Editing a nanobody against an RHS repeat protein

The target is an RHS repeat protein from Idiomarinaceae, possibly a single domain of it.

Target sequence: MNGTSTTLSYDGIGRVTQRSSGDVNETFSYDNCSYGVGKLCRTTDRAGSTDYDYTAAGQLASMTRSILGASYTTQWVYDDEGRVIEISYPSGILVDYEYDGMVVK

The site lies mostly on strands, where acidic Glu86, Asp96 and Glu98 mix with polar Gln75 and hydrophobic Val77, Ile85 and Leu94. Target loops add Asp79, Asp80, Pro90 and Ser91.

The binder is a nanobody of 115 residues. Its binding outcomes and all structures here are computational estimates, and none has been measured. Numbering runs sequentially along each chain and follows no antibody scheme. Every edit is made in the binder, and each mutant is built from and compared with the best design so far, called the working design.

Starting nanobody: QVQLVESGGALVQPGGSLRLSCAASGFTISESSSRWYRQAPGKEREWVAGMNPTGTITSYEDSVKGRFTISRDDARNTVYLQMNSLKPEDTAVYYCNVLYRRSYWGQGTQVTVSS

Computed backbone of the complex, before any changes:
Amino acid sequence: MNGTSTTLSYDGIGRVTQRSSGDVNETFSYDNCSYGVGKLCRTTDRAGSTDYDYTAAGQLASMTRSILGASYTTQWVYDDEGRVIEISYPSGILVDYEYDGMVVK
Amino acid sequence: QVQLVESGGALVQPGGSLRLSCAASGFTISESSSRWYRQAPGKEREWVAGMNPTGTITSYEDSVKGRFTISRDDARNTVYLQMNSLKPEDTAVYYCNVLYRRSYWGQGTQVTVSS
């Protein structure tokens, strides 16, 4: 099906809060998550939602995709220099990184 | 200052159960990834179980799946390892490991399963 025009909605400071085009309908919410002031905290689409949380340093700490009643969470752990030292995947896999060489669990 | 203190290690008969505790201080446990490792005499330290910071993802080494459960009590700032159906090959020093900006280790607690 060919798309039509895109419609955008904005909050009071000019950030996109909704995008609609054909059968696409997405929402975007800001500020209301862990350390989330000034940051994207939640999106929705026709299949479900995605939620974000951040570290105190402003880096992405978690992302949770919710579809059909199930949730899939990815998480990041950072060192004092802001480099990723572990990623947790929804499958249960944990991958660790060492920055004098890569270490995989 | 970050500190991890393990407890609950004991001598137990095969088929028995133990619950290990790892009490954390100096940080909030729900902001970190938590793991249990073990080391038997003459062997390398091996990963046993892990839990992501929110506690929504847990994972286990194949030989302990279905017998061991990692869990957490955020109010007590403590992570646990429930060990059921213990076997002589589970005999080891068990270590708590936390990833919170860097890796921290406890001093270990001895589990002995006598045949």
């Amino acid at each position: 099906m060919n798309g039509t025009s895109t419609t955008l909605s904005y909050d009071g400071i000019g950030r996109v809060t909704q995008r609609s085009s054909g059968d696409v309908n997405e929402t975007f919410s800001y500020d209301n998550c862990s350390y989330g002031v000034g940051k994207l905290c939640r999106t929705t689409d026709r299949a479900g939602s995605t939620d974000y949380d951040y570290t105190a340093a402003g880096q992405l700490a978690s992302m949770t995709r919710s579809i059909l009643g199930a949730s899939y969470t990815t998480q990041w752990v950072y060192d004092d220099e802001g480099r990723v030292i572990e990623i947790s995947y929804p499958s249960g896999i944990l991958v660790d990184y060492e920055y004098d060489g890569m270490v995989v669990k | 200052q970050v500190q991890l203190v393990e407890s609950g290690g004991a001598l137990v008969q095969p088929g028995g159960s133990l619950r290990l505790s790892c009490a954390a201080s100096g940080f909030t446990i729900s902001e970190s990834s938590s793991r249990w490792y073990r080391q038997a005499p003459g062997k390398e330290r091996e990963w046993v179980a892990g839990m992501n910071p929110t506690g929504t993802i847990t994972s286990y080494e194949d030989s302990v799946k279905g017998r061991f459960t990692i869990s957490r009590d955020d109010a007590r700032n403590t992570v646990y390892l429930q060990m059921n159906s213990l076997k002589p090959e589970d005999t080891a020093v068990y270590y708590c490991n936390v990833l919170y900006r860097r890796s921290y280790w406890g001093q270990g607690t001895q589990v002995t399963v006598s045949s």

Problem. Where does the mutant with Ser33→Gly in CDR1 and Leu99→Ile and Tyr100→Lys in CDR3 land relative to the starting design?

Solution. Above it in predicted binding. The start has no reliable placement on the target, whereas the mutant does. The Gly33 backbone hydrogen-bonds to target Glu86, Ile99 rests against target Glu86 and Asp96, and Lys100 grazes target Ile85. Glycine may let the backbone approach more closely, but no single edit can take the credit. All three enter the working design.

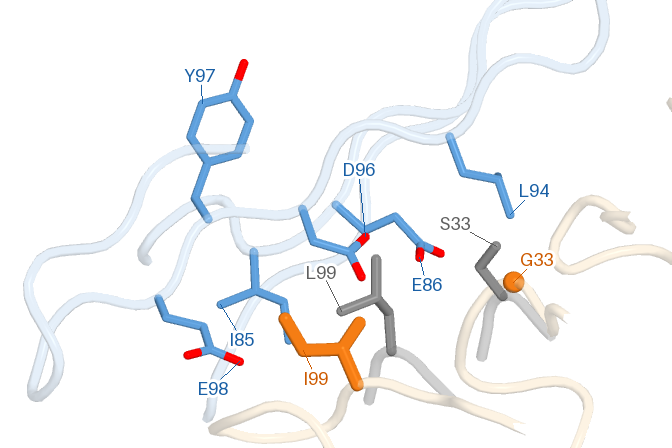
Leu99→Ile and Ser33→Gly near target Glu86 and Asp96, with the old binder laid onto the new pose, old side chains gray, new ones orange and target residues blue. Here and below, any dashes link polar atoms that lie close in one sampled model; some don't hold up in repeat predictions, and the text doesn't count them.

Problem. Do Glu31→Trp in CDR1, Pro53→Thr in CDR2 and Arg102→His in CDR3 make the association less stable?

Solution. Yes, it is predicted to be far less stable, with no dependable pose. In the working design, Pro53 lies against target Gln75, while Glu31 and Arg102 only brush target Val77 and Glu98, respectively. Losing proline's rigidity or adding tryptophan's bulk could be responsible.

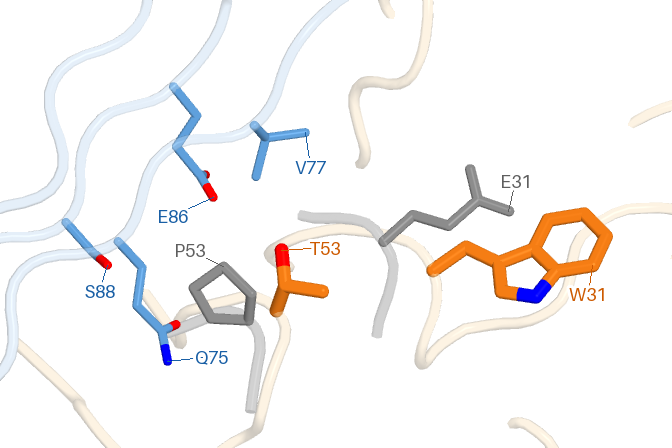
Pro53→Thr and Glu31→Trp beside target Gln75 and Val77.

Problem. What is the expected binding outcome of Ile57→Leu in CDR2 with Ile99→Leu?

Solution. Probably greatly diminished binding, with no convincing docked position. Ile57 only skims target Thr73 and the stretch from Tyr89 to Gly92, but Ile99 sits against target Glu86 and Asp96. Leucine branches farther from the backbone, which may spoil that closer fit, though this pair does not isolate it.

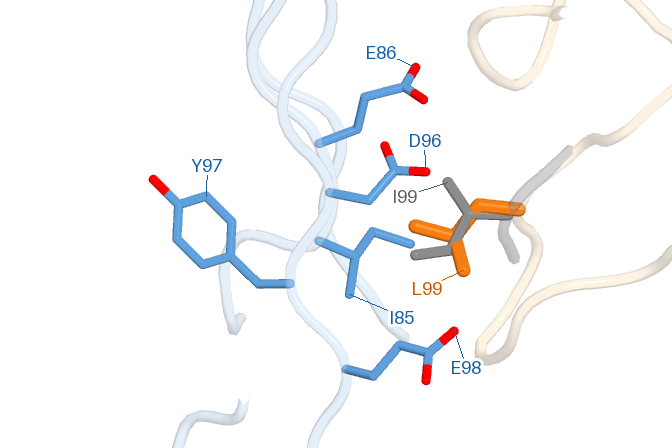
Ile99→Leu among target Ile85, Glu86 and Asp96.

Problem. Do Ser59→Gly in CDR2 and Arg101→Thr in CDR3 reduce the binder's hold on the target?

Solution. Yes, the modelled hold is reduced. Ser59 hydrogen-bonds to the backbone of target Gly92, and glycine, lacking the hydroxyl, keeps only faint contact there. Thr101 loses arginine's light touch on target Asp79 and Ile85. Binder Ile57 gains packing against target Thr73 and Pro90, apparently too little to compensate.

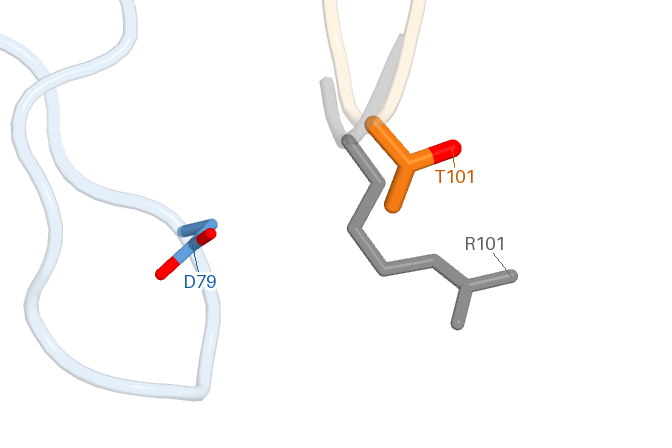
Arg101→Thr near target Asp79.

Problem. Does Ser103→Ala in CDR3 leave the binder binding better or worse than the working design?

Solution. Far worse, by prediction, and the pose becomes uncertain. Ser103 hydrogen-bonds to target Glu98 and Lys105, and its backbone also bonds to that glutamate. Alanine removes only the hydroxyl, suggesting that this polar group helps secure the loop.

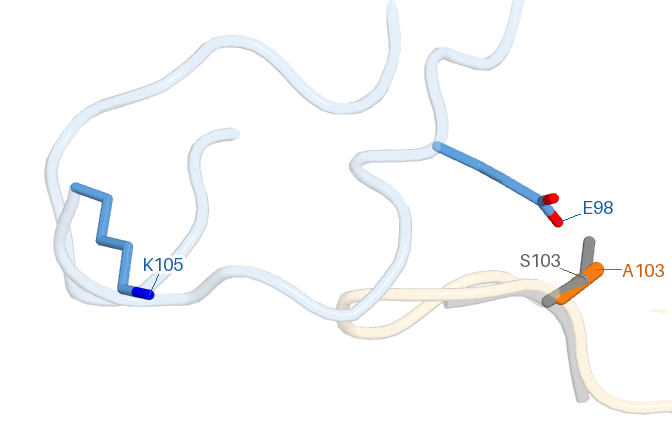
Ser103→Ala beside target Glu98 and Lys105.

Problem. Where does the CDR2 mutant Asn52→Tyr land relative to the working design?

Solution. Far below it in computed binding. Asn52 hydrogen-bonds to target Gln75, while the mutant cannot be placed with confidence. A large aromatic ring may not fit where the compact amide does.

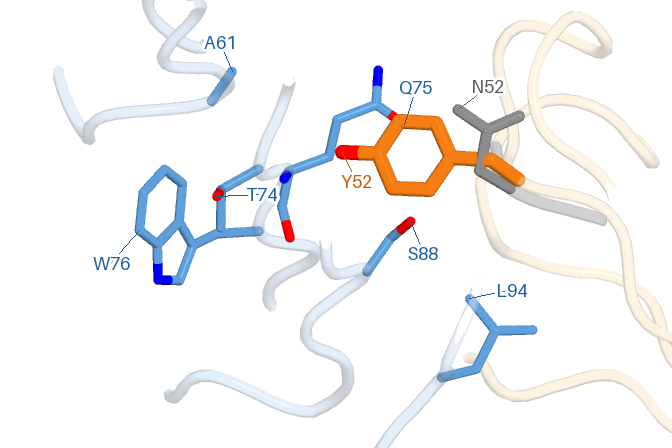
Asn52→Tyr, laid onto the earlier pose, near target Gln75, Trp76 and Ser88.

Problem. Do Asn52→Thr and Arg101→Tyr make the association less stable?

Solution. Yes, predicted stability falls sharply, and no clear pose remains. Threonine may be too short to reproduce the Asn52 bond to target Gln75. Tyrosine also removes a positive charge near target Asp79 and adds a rigid ring. Either edit, or both, could be the cause.

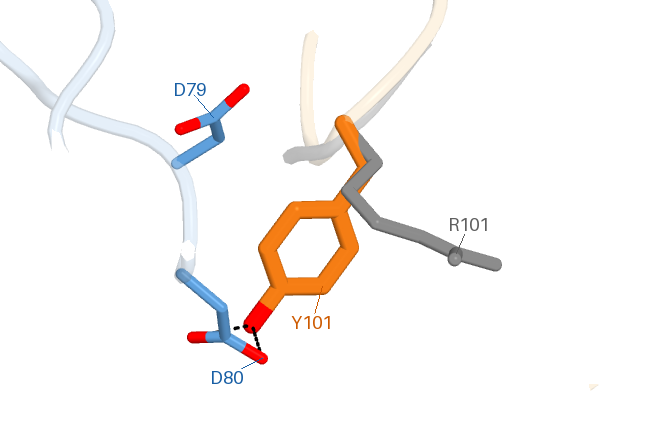
Arg101→Tyr near target Asp79 and Asp80.

Problem. What is the expected binding outcome of Arg35→Phe in CDR1 together with Ser59→Leu and Arg102→Ser?

Solution. Probably much weaker binding, with the placement unresolved. Arg35 forms salt bridges with target Glu86 and Asp96, lies against target Leu94 and bonds to its backbone. Phenylalanine offers those acids no charge, and Leu59 has no hydroxyl for target Gly92. These losses seem likelier causes than the edit to Arg102, which hardly reaches target Glu98.

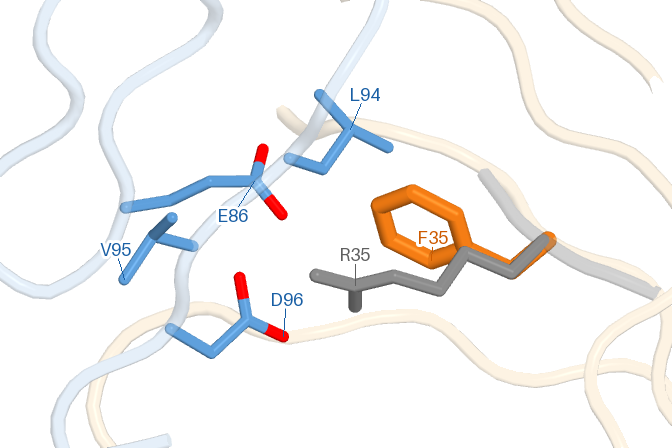
Arg35→Phe, laid onto the earlier pose, facing target Glu86, Leu94 and Asp96.

Problem. Does Gly33→His loosen the binder's hold?

Solution. Yes, the predicted hold is greatly reduced, and there is no trustworthy pose. Gly33 brings its backbone within hydrogen-bonding distance of target Glu86, an approach that probably leaves no room for a histidine ring.

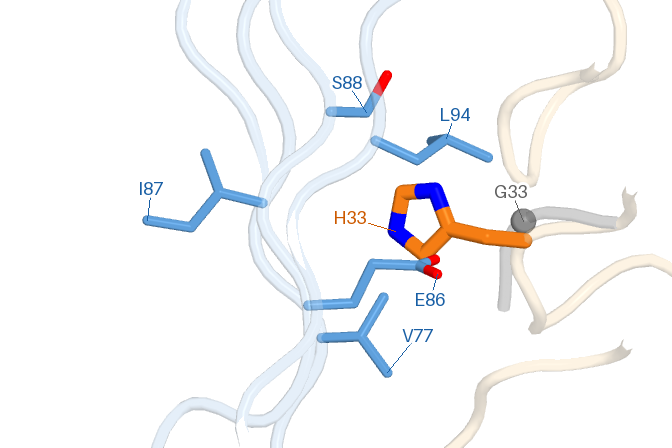
Gly33→His, laid onto the earlier pose, near target Glu86, Ser88 and Leu94.

Problem. Is binding better or worse with Thr54→Ser in CDR2?

Solution. Better, as modelled. Thr54 presses against target Gln75 and hydrogen-bonds to it. Serine keeps a side-chain bond and trades the packing for a bond from its backbone. Elsewhere, binder Ile57 settles against target Pro90, while binder Asn52 loses its bond to target Gln75, which therefore seems dispensable. Removing the methyl group may let the loop sit more comfortably. Ser54 is carried forward.

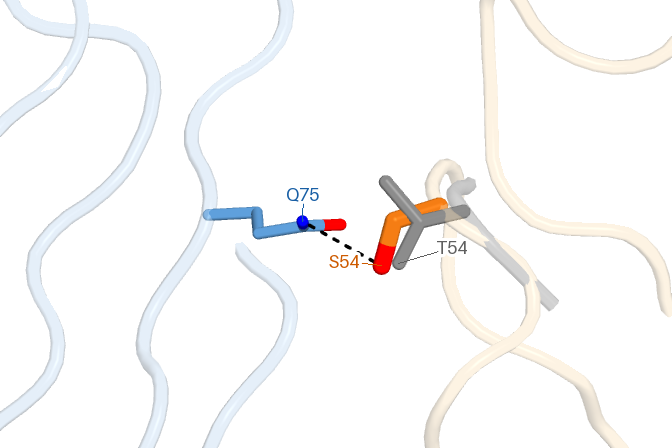
Thr54→Ser beside target Gln75.

Problem. Where does the Arg101→Asn mutant land relative to the working design?

Solution. Above it in predicted binding. In the current working design, Arg101 forms a salt bridge with target Asp80. Asparagine instead hydrogen-bonds to that residue's backbone. A short, neutral amide may suit this loop because it gives up less freedom on binding than a long, flexible arginine. Asn101 joins the working design.

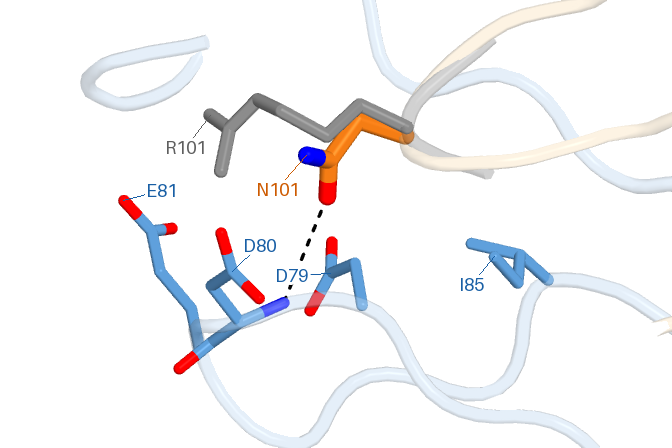
Arg101→Asn near target Asp79, Asp80 and Ile85.

Problem. Does Ser32→Ala in CDR1 make the association less stable?

Solution. Yes, the computed association is far less stable and lacks a settled pose. Ser32 only grazes target Val77 and Glu86, so its contacts do not explain a loss this large.

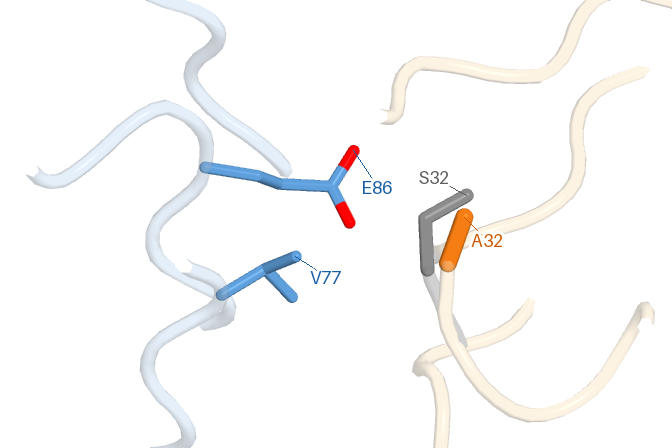
Ser32→Ala, laid onto the earlier pose, near target Val77 and Glu86.

Problem. What is the expected binding outcome of Pro53→Leu?

Solution. Probably severely diminished binding, with no reliable placement. Pro53 rests against target Gln75. Leucine is also nonpolar, but it is larger and does not restrain the backbone, so proline's compact ring probably matters for fit or loop shape.

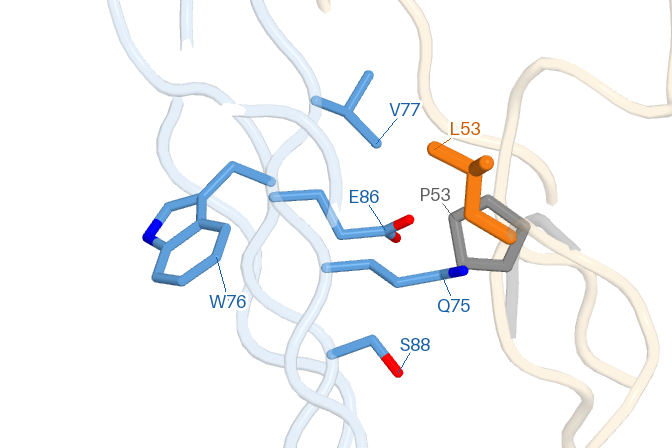
Pro53→Leu, laid onto the earlier pose, near target Gln75, Trp76 and Val77.

Problem. Do Ser54→Thr and Arg102→Pro reduce how well the binder holds on?

Solution. Yes, the modelled hold drops steeply, and the pose is in doubt. Thr54 undoes the earlier gain at target Gln75, but previous designs dock well enough with it. Suspicion thus falls on Pro102. Although Arg102 merely brushes target Glu98, proline could distort the backbone beside binder Ser103, which bonds to that glutamate.

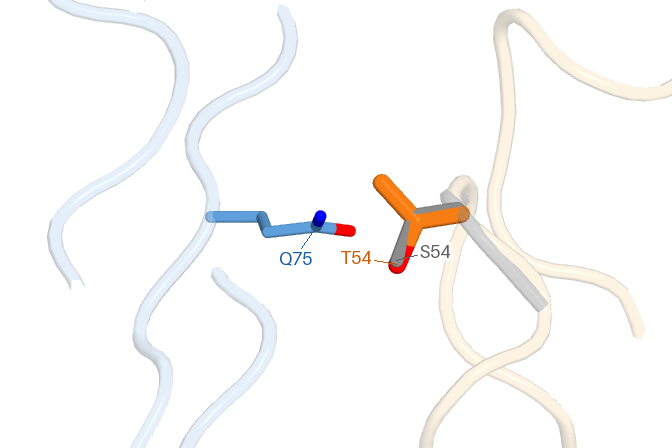
Ser54→Thr, laid onto the earlier pose, beside target Gln75.

Problem. Does Gly33→Val leave binding better or worse?

Solution. Much worse in the prediction, with no credible pose. Branched valine probably obstructs the backbone's approach to target Glu86. Taken with the histidine result, this suggests very little room for a side chain here.

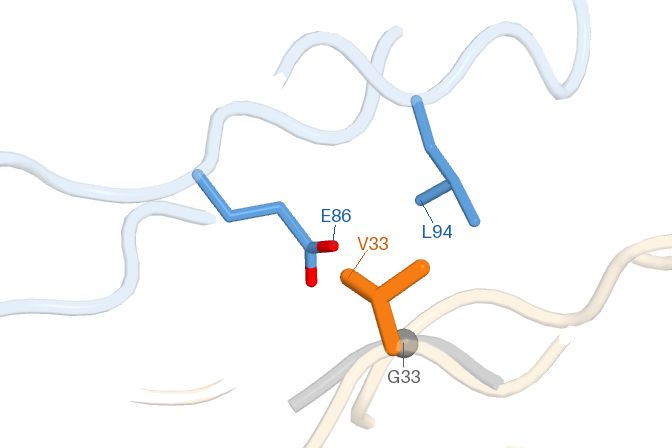
Gly33→Val, laid onto the earlier pose, near target Glu86 and Leu94.

Problem. Where does the Ser103→His mutant land relative to the working design?

Solution. Below it in computed binding. Histidine hydrogen-bonds to target Asp96 and lies against both it and target Glu98, but the backbone bond from Ser103 to that glutamate disappears. The new contacts seem not to repay the loss. Like the alanine result, this points to a side chain that is both small and polar.

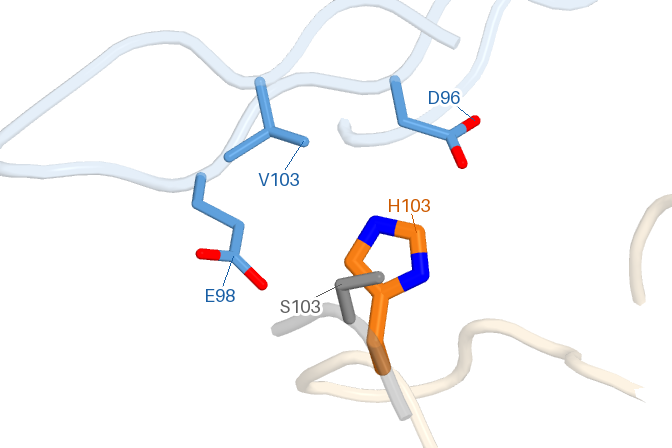
Ser103→His near target Asp96 and Glu98.

Problem. Do Arg35→Lys and Ile57→Leu make the association less stable?

Solution. No, it is predicted to become more stable. Lys35 keeps the salt bridges to target Glu86 and Asp96 and the packing against target Leu94, though it loses the bond to that leucine's backbone. Leu57 retains contact with target Pro90 and extends it to Gly92, and binder Asn101 now nestles against target Asp80. The gain cannot be assigned to either edit alone, and both are kept. Tolerance of Leu57 here suggests that Leu99 is the trouble in their earlier pairing.

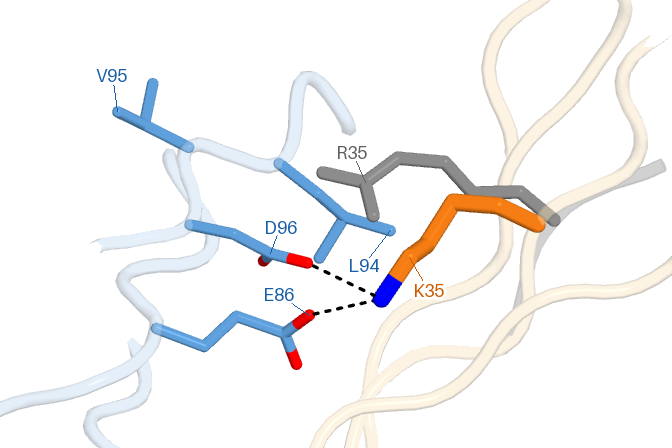
Arg35→Lys facing target Glu86, Leu94 and Asp96.

Problem. What is the expected binding outcome of Ser32→Glu?

Solution. Probably far weaker binding, without a definite pose. Ser32 now sits against target Val77. Glutamate could crowd that spot or repel nearby target Glu86, but small, neutral alanine also fares badly, so serine may have a structural role that the contacts do not reveal.

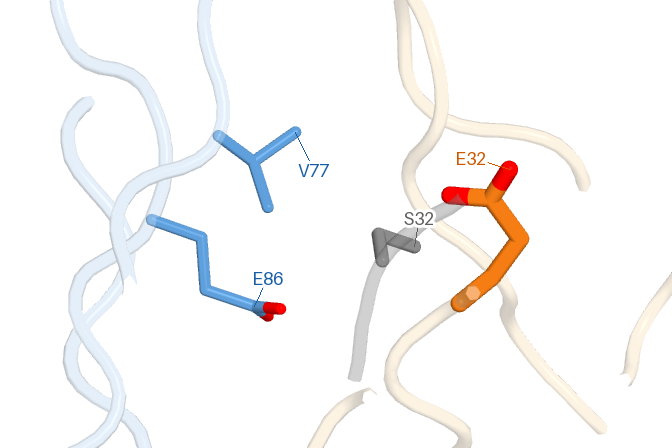
Ser32→Glu near target Val77 and Glu86.

Problem. Does Glu31→Ser weaken the binder's hold?

Solution. No, the predicted hold is about the same. Both residues only skim target Val77, suggesting that glutamate's charge and length contribute little here. The working design keeps Glu31.

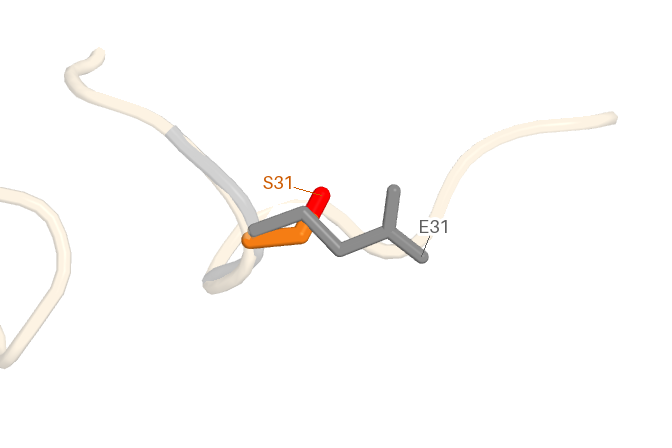
Glu31→Ser, with no target residue close enough to be drawn.

The best design overall carries Ser33→Gly, Arg35→Lys, Thr54→Ser, Ile57→Leu, Leu99→Ile, Tyr100→Lys and Arg101→Asn. It is predicted to bind far better than the start, with a confidently modelled interface.

Final sequence: QVQLVESGGALVQPGGSLRLSCAASGFTISESGSKWYRQAPGKEREWVAGMNPSGTLTSYEDSVKGRFTISRDDARNTVYLQMNSLKPEDTAVYYCNVIKNRSYWGQGTQVTVSS

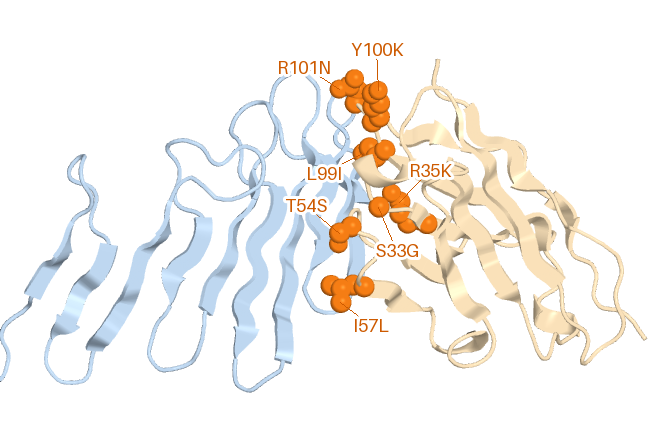
The whole final complex, with the target pale blue, the binder pale orange and side chains that differ from the start as orange spheres.

The predictions favor a binder that meets the target's Glu86 and Asp96 with a positive side chain at position 35, isoleucine at 99 and glycine at 33, whose backbone bonds to the glutamate. Nearby, they favor Ser32 against target Val77. In CDR2, they favor Pro53 and Ser54 at target Gln75, an aliphatic residue at 57 against target Pro90, and the Ser59 hydroxyl for the backbone of target Gly92. In CDR3, they favor short polar residues, with Asn101 at target Asp80 and Ser103 at target Glu98. The preferences at binder positions 35, 57, 59 and 99 are less certain because they rest on combined edits.

The predictions argue against adding bulk at binder positions 33, 52, 53 and 103, and against replacing the serines at 32 and 103, even with alanine. Although the site is acidic, they do not reward every salt bridge, and much of the modelled interface relies on small residues and backbone hydrogen bonds.